The target, a putative ATP-dependent zinc protease domain-containing protein from Verrucomicrobiota: MKPLTTIGWREWASLPEWDIEIRAKADTGARSSAVDCSSIEELPDNRVRFTMRLSRKTNLNMTLEAPIAMRKHVRSSTGHGRDRLFVETTLRLGGREKKILISLTCRKRMIHRMLLGREALSGDFVVDSSVDHWATPRKRKKSK

The starting design, an 88-residue minibinder: SNLFEVKFVELEDKVVAILLVPERFDKELQSLIDKVYDPVVTDLDIYEVDIGDEDYYLVIMYLSKSNLDKFKEELKEFNEKLIERERQ

Predicted starting complex, target first:
């Protein structure tokens, strides 16, 4: 059994396969992790092209392509069904590395650009909801 | 007294509400946004800003003049939630 790593309610998450650092909220109220995208385009051969919004301080975006790792059918409040697409990548945070699934969303209203859900947190992290940034410095000097 | 700041800019037939909300109130702010977006607020922008040693959300909300009173009631309720949180 591994000891758990403590994190604050917000941390800088590293996604090294994409060369991204993004501020993520630890969201124990959500099962799945999520990122906000300005566009999501399904491609042939079970792949997706998506543009992640990376910052609330600037309009920094990054366009990526990845295999679709999972798909869930969800219904809107109007009854229209649609697929929510998930991609897999490596999370590096607090001295831990793990593969996580991230749902792709297009929600301009989502305050936090990335959420870490219970699936990403369980087994590796404990969240101190009273602390902003425990494992990473609150301010980043360089952003890619 | 409010635990956040708000300013209103009245244009011809629209109102722009500019909120400055300490980042610690992110949950309450998200709840406010979810409640007022469509039909009261028609569009919004959210920015992270640092002022001195504090972090804030700068939220720019767009609404019709006919929704202003309703929006102000929502802000009053929002502030009451912030006050309650600060007591805990």
């Amino acid at each position: 059994m591994k000891p758990l790593t403590t994190i604050g309610w917000r941390e800088w998450a590293s996604l090294p396969e994409w060369d991204i650092e993004i501020r993520a909220k630890a969201d124990t109220g959500a099962r799945s992790s999520a990122v906000d995208c300005s566009s999501i385009e399904e491609l042939p051969d079970n792949r997706v092209r998506f543009t992640m919004r990376l910052s609330r301080k600037t309009n920094l975006n990054m366009t990526l392509e990845a295999p679709i790792a999972m798909r869930k059918h969800v219904r809107s409040s109007t009854g229209h069904g649609r697929d929510r697409l998930f991609v897999e990548t490596t999370l590096r945070l607090g001295g831990r590395e793990k593969k996580i699934l991230i749902s792709l969303t297009c929600r301009k209203r989502m305050i936090h650009r990335m959420l870490l859900g219970r699936e990403a947190l369980s087994g590796d992290f404990v969240v101190d909801s009273s602390v902003d940034h425990w494992a990473t410095p609150r301010k980043r000097k360089k952003s890619k | 007294s409010n635990l956040f700041e708000v300013k209103f800019v009245e244009l011809e037939d629209k109102v722009v509400a500019i909120l400055l909300v300490p980042e610690r109130f992110d949950k309450e702010l998200q709840s406010l946004i979810d409640k007022v977006y469509d039909p009261v607020v028609t569009d919004l922008d959210i920015y992270e800003v640092d002022i001195g040693d504090e972090d804030y959300y700068l939220v720019i909300m767009y609404l019709s003049k006919s929704n202003l009173d309703k929006f102000k009631e929502e802000l009053k309720e929002f502030n009451e939630k912030l006050i309650e949180r600060e007591r805990q």

The target's site is rich in positive charge, with Arg10, Arg23, Lys25, Arg56, Lys57, Lys108 and Arg109 alongside Trp9, Ile111 and His112. The binder meets it mainly with helix 1 and an acidic strand 3. All structures and binding effects here are computed, not measured. Each variant is compared with the parent, the best design so far.

What do K27R and L29A do in helix 1? Binder Lys27 has no steady partner, while Leu29 rests against target Ile111.

Result: The pair comes out ahead in the prediction and becomes the parent. Arg27 finds no lasting contact, Ala29 only grazes Ile111, and binder Glu23 loses its salt bridge to target Arg23. These contacts do not explain the gain.

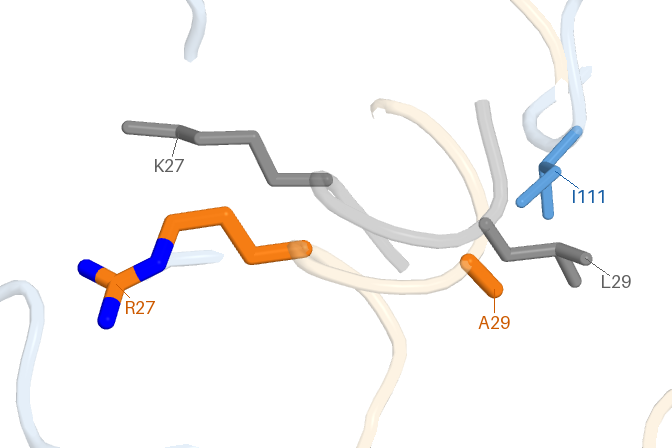
L29A and K27R with target Ile111; old side chains are gray, new ones orange and target residues blue. These views use one predicted model apiece and draw its polar contacts as dashes; a bond that most other predictions lack is treated as absent in the text.

What about shortening a loop acid with E23D? Binder Glu23 pairs with target Arg10 and Arg138.

Result: The variant scores below the parent. Asp23 keeps only the Arg10 bridge and sits near target Asp132, while binder Arg27 approaches target Lys25. The lost bridge and like-charge repulsion may both contribute.

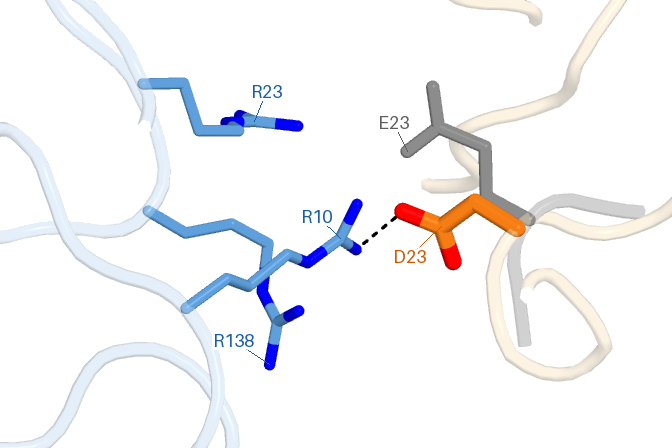
E23D with target Arg10, Arg23 and Arg138.

Does the charge reversal E10K matter? Binder Glu10, in strand 1, makes no steady target contact.

Result: It is predicted to impair binding. Lys10 has no partner either, so contacts offer no explanation, though added positive charge may suit this basic site poorly.

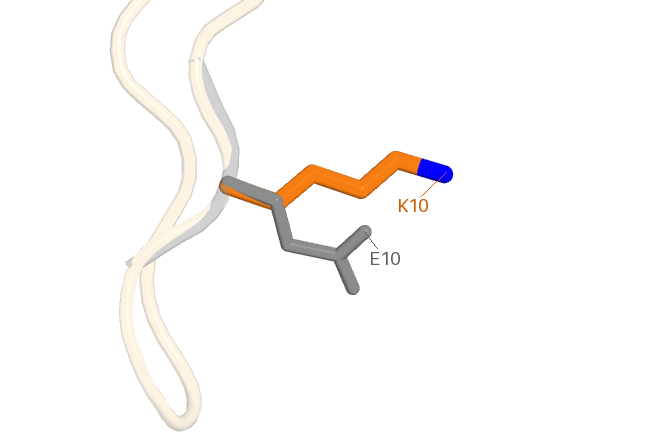
E10K, with the old binder laid onto the new pose and no target residue close enough to draw.

How does D50Y fare in strand 3? Binder Asp50 forms a salt bridge with target Lys57.

Result: This mutation comes out behind in the prediction. Tyr50 settles on nothing, and binder Glu23 loses target Arg138. The likely cost is giving up charge pairs without gaining packing.

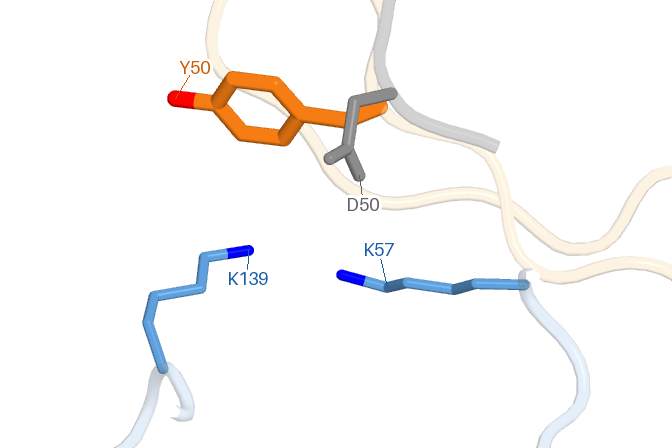
D50Y with target Lys57 and Lys139.

What happens with D26V in helix 1? Binder Asp26 lies against target Trp9 and His112, hydrogen-bonds to that histidine and pairs with target Lys25.

Result: Valine is predicted to improve binding and is carried forward. It nestles against target Trp9 and Ile111, while binder Arg27 now reaches Trp9 and the backbone of target Ser129. Nonpolar packing and the engaged arginine seem to outweigh the lost polar contacts, including binder Asp55's bridge to target Arg138.

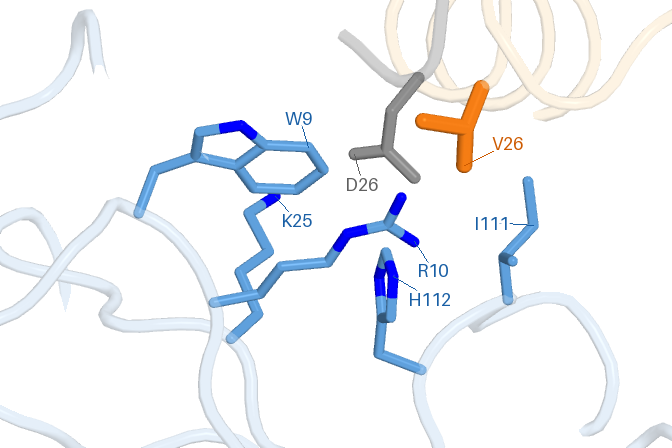
D26V with target Trp9, Arg10, Lys25, Ile111 and His112.

What follows from Q30E with I46Q? Binder Gln30 hydrogen-bonds to the backbone of target Arg109 and Ile111, and binder Ile46 lies against target Arg56, Arg109 and Ile111.

Result: The variant scores far below the parent. Glu30 bonds instead to target Lys25 and His112, and Gln46 to the backbone of target Lys108 and Arg109. Binder residues 44, 46 and 48 lose their backbone hydrogen bonds, suggesting an unseated strand, though neither mutation can be blamed alone.

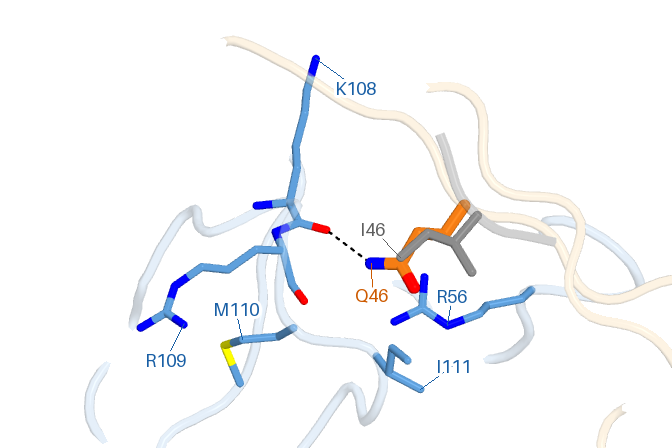
I46Q with target Arg56, Lys108, Arg109, Met110 and Ile111.

How do E5S, V26E and L44F act together? Binder Glu5 has no steady contact, Val26 touches target Trp9 and Ile111, and binder Leu44 meets target Lys108 and Arg109.

Result: They are predicted to diminish binding sharply. Glu26 gains bonds to target Arg10 and His112 and Phe44 adds packing against Lys108, but binder Ile46 loses Arg109. Charge on a nonpolar patch or crowding by the ring could be responsible.

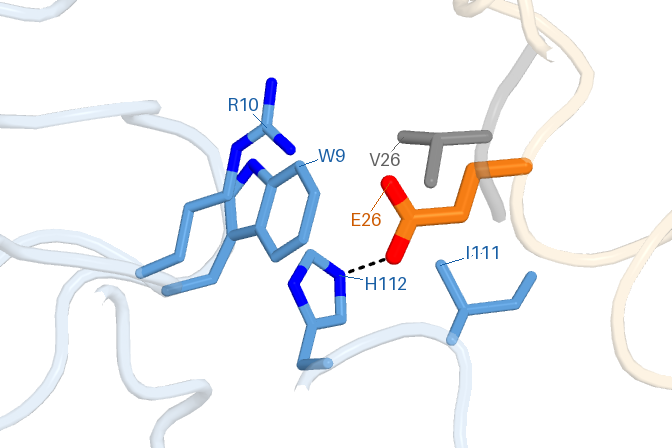
V26E with target Trp9, Arg10, Ile111 and His112.

What if E23D comes with D13N and V41I? Of these binder loop residues, only Glu23 steadily engages the target, at Arg10 and Arg138.

Result: The combination is predicted to be advantageous and becomes the parent. Asp23 holds both bridges despite nearby target Asp132, and binder Val26 adds target His112. Asn13 and Ile41 make no lasting contact. Since E23D alone fell behind in an earlier parent, the source of the gain is unclear.

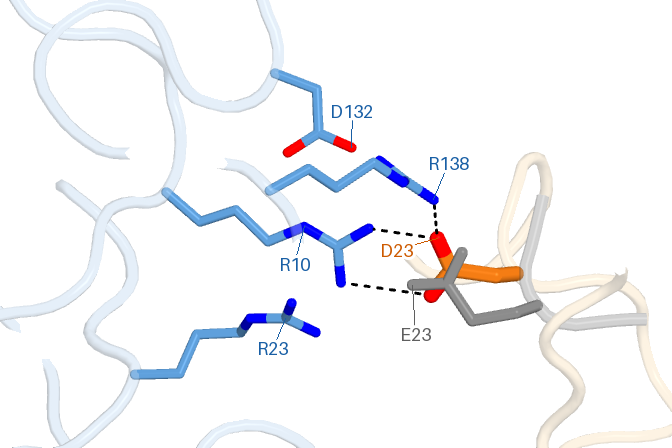
E23D with target Arg10, Arg23, Asp132 and Arg138.

How does strand 3 respond to I46V, Y47W and E48V? Binder Ile46 touches target Arg56, Arg109 and Ile111; binder Tyr47 skims Arg56; and binder Glu48 pairs with target Arg23.

Result: The variant scores about level, so the parent stays. Both valines keep backbone bonds to Arg56, and Trp47 spreads over target Lys57, Thr58 and Asn59. That packing may offset the salt bridges lost at binder positions 45 and 48.

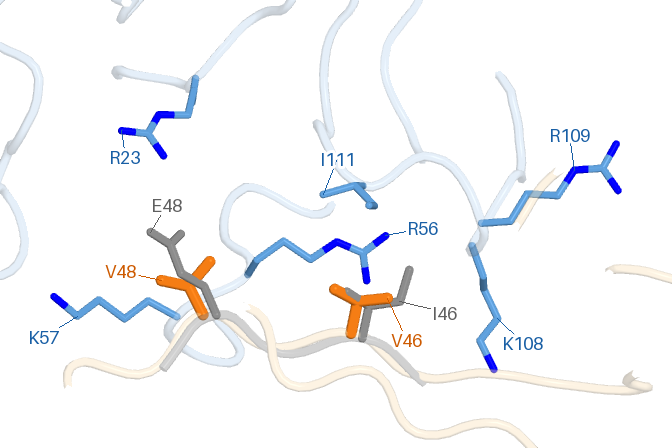
I46V and E48V with target Arg23, Arg56, Lys57 and Ile111.

What does Q30T do alone? Binder Gln30 leans on target Ile111 and bonds to the target backbone there and at Arg109.

Result: It is predicted to be severely damaging. Thr30 only brushes target Lys25 and Ile111, although binder Asp50 gains a bridge to target Lys139. Threonine is probably too short to reach the backbone that glutamine's amide holds.

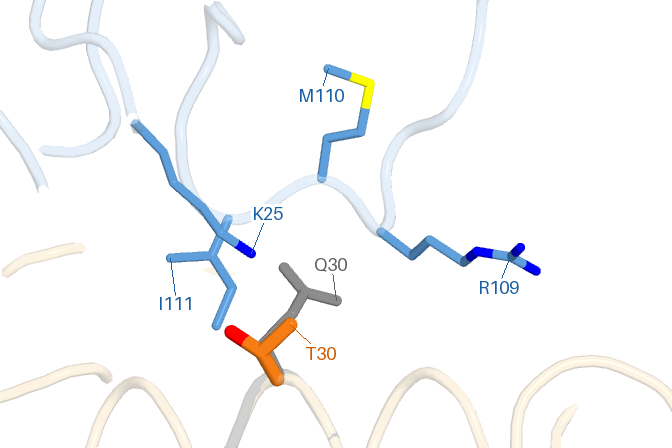
Q30T with target Lys25, Arg109, Met110 and Ile111.

What about L44V, D50E and E77K? Binder Leu44 rests on target Lys108 and Arg109, binder Asp50 pairs with target Lys57, and Glu77 in binder helix 2 has no steady partner.

Result: The set is predicted to be tolerated, with no clear change, and is not kept. Val44 retains its backbone bond and Arg109 packing, Glu50 switches to target Lys139, and Lys77 stays unengaged. Similar interface chemistry plausibly gives a similar outcome.

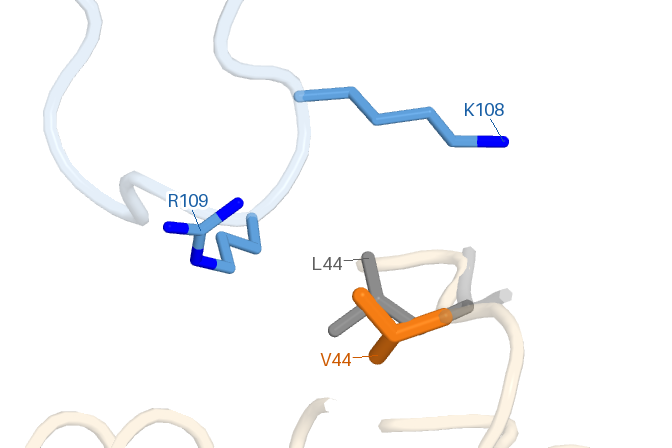
L44V with target Lys108 and Arg109.

Where do D23E and L44G lead? Binder Asp23 bridges to target Arg10 and Arg138, while binder Leu44 lies along target Lys108 and Arg109.

Result: The pair comes out far behind in the prediction. Glu23 adds a bridge to target Arg23, Gly44 keeps only its backbone bond, and binder Val26 loses target His112. Glycine, which removes packing and loosens strands, is the likelier cause, since earlier parents carry Glu23.

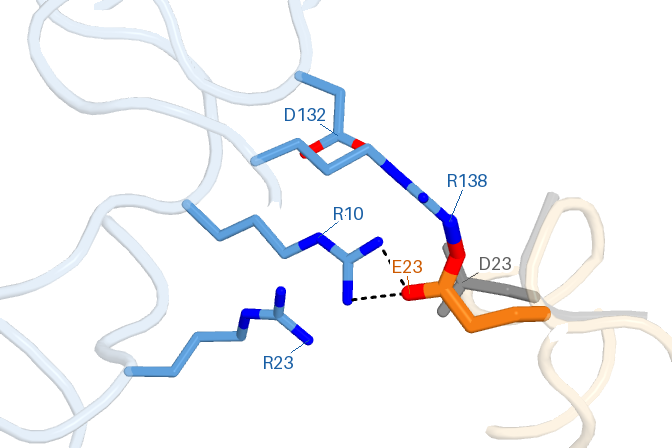
D23E with target Arg10, Arg23, Asp132 and Arg138.

How does an aromatic ring, I46Y, compare? Binder Ile46 contacts target Arg56, Arg109 and Ile111, with a backbone bond to Arg56.

Result: Tyrosine scores far below the parent. It contacts and hydrogen-bonds to target Met110 and Ile111, but binder residues 46 and 48 both lose their backbone bonds to Arg56. The ring probably pushes the strand out of place.

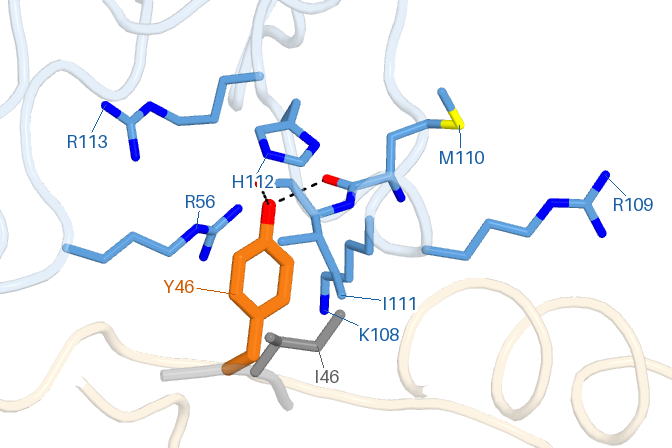
I46Y with target Arg56 and the stretch from Lys108 to Arg113.

What comes of restoring the starting helix with V26D, R27K and A29L? Binder Val26 covers target Trp9, Ile111 and His112; binder Arg27 engages target Trp9 and Ser129; and binder Ala29 hardly reaches Ile111.

Result: The reversal is predicted to impair binding greatly. Leu29 regains Ile111, but Asp26 leaves it, touching Trp9 and bonding to His112, and Lys27 disengages. This fits the idea that Val26 and Arg27 work together, without isolating either.

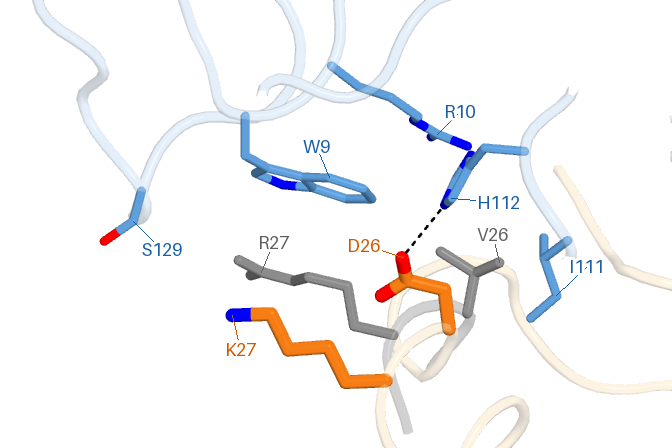
V26D and R27K with target Trp9, Arg10, Ile111, His112 and Ser129.

What if two polar residues turn nonpolar, with D23I and Q30M? Binder Asp23 pairs with target Arg10 and Arg138, and binder Gln30 bonds to the target backbone.

Result: The variant comes out far behind, and its predicted placement is too uncertain to read contacts from. Neither new side chain can supply the old polar bonds, which may be why.

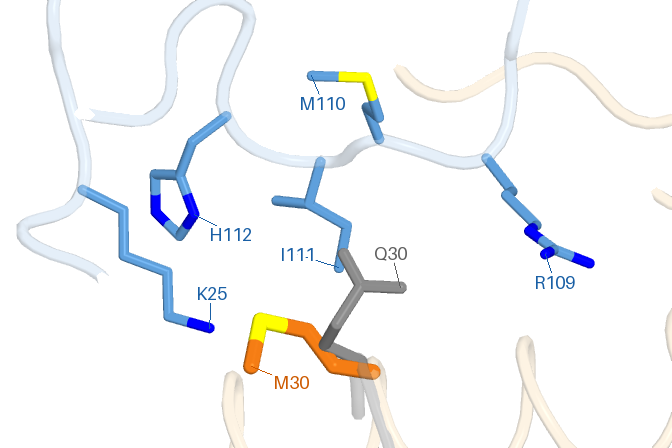
Q30M with target Lys25, Arg109, Met110, Ile111 and His112.

How do R27I and D34Y affect helix 1? Binder Arg27 lies on target Trp9 and bonds to the backbone of target Ser129, while binder Asp34 pairs with target Arg109.

Result: They are predicted to diminish binding. Ile27 still touches Trp9 and Tyr34 rests on Arg109, but both polar links disappear, and packing apparently does not replace them.

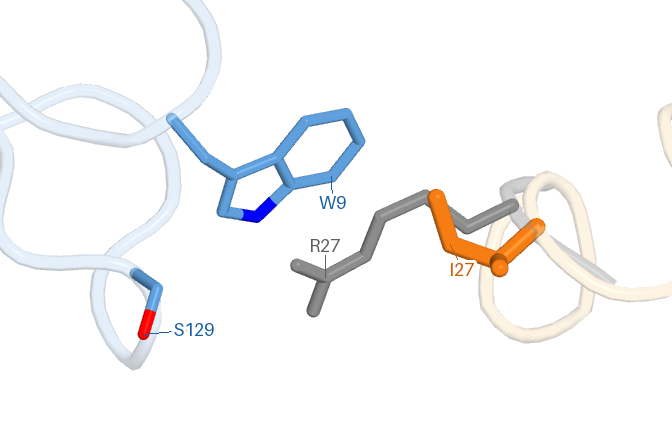
R27I with target Trp9 and Ser129.

The best design overall carries D13N, E23D, D26V, K27R, L29A and V41I, and scores far above the start with a confidently predicted interface: SNLFEVKFVELENKVVAILLVPDRFVREAQSLIDKVYDPVITDLDIYEVDIGDEDYYLVIMYLSKSNLDKFKEELKEFNEKLIERERQ

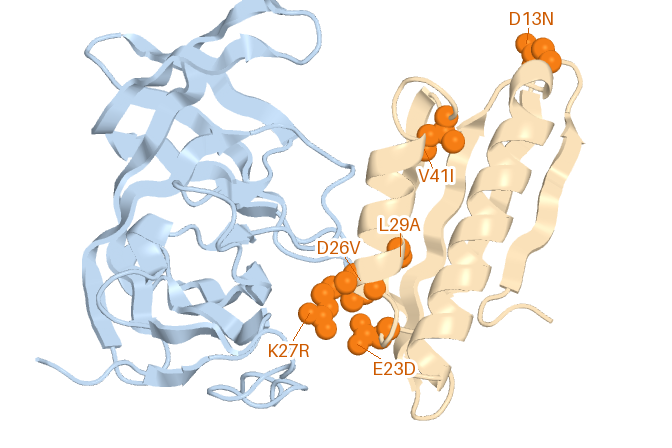
The final complex, with the target pale blue, the binder pale orange and side chains that differ from the start as orange spheres.

The predictions favor a binder that combines compact nonpolar packing with hydrogen bonds to the target backbone. In helix 1, that means Val26 against target Trp9, Ile111 and His112, a long Arg27 reaching target Trp9 and Ser129, and Gln30 bonding to the backbone of target Arg109 and Ile111. In strand 3, aliphatic Leu44 and Ile46 are favored, and valine is tolerated at either in the combinations tried.

Around this core, the models favor acids facing the target's lysines and arginines, at binder positions 23, 34 and 50 among others. They disfavor threonine at 30, tyrosine at 46 or 50, and lysine at 10. Variants with several mutations also suggest avoiding an acid at 26, other replacements for Gln30, glutamine at 46, and glycine or phenylalanine at 44. In these predictions, new side-chain contacts do not make up for losing strand 3's backbone hydrogen bonds to the target.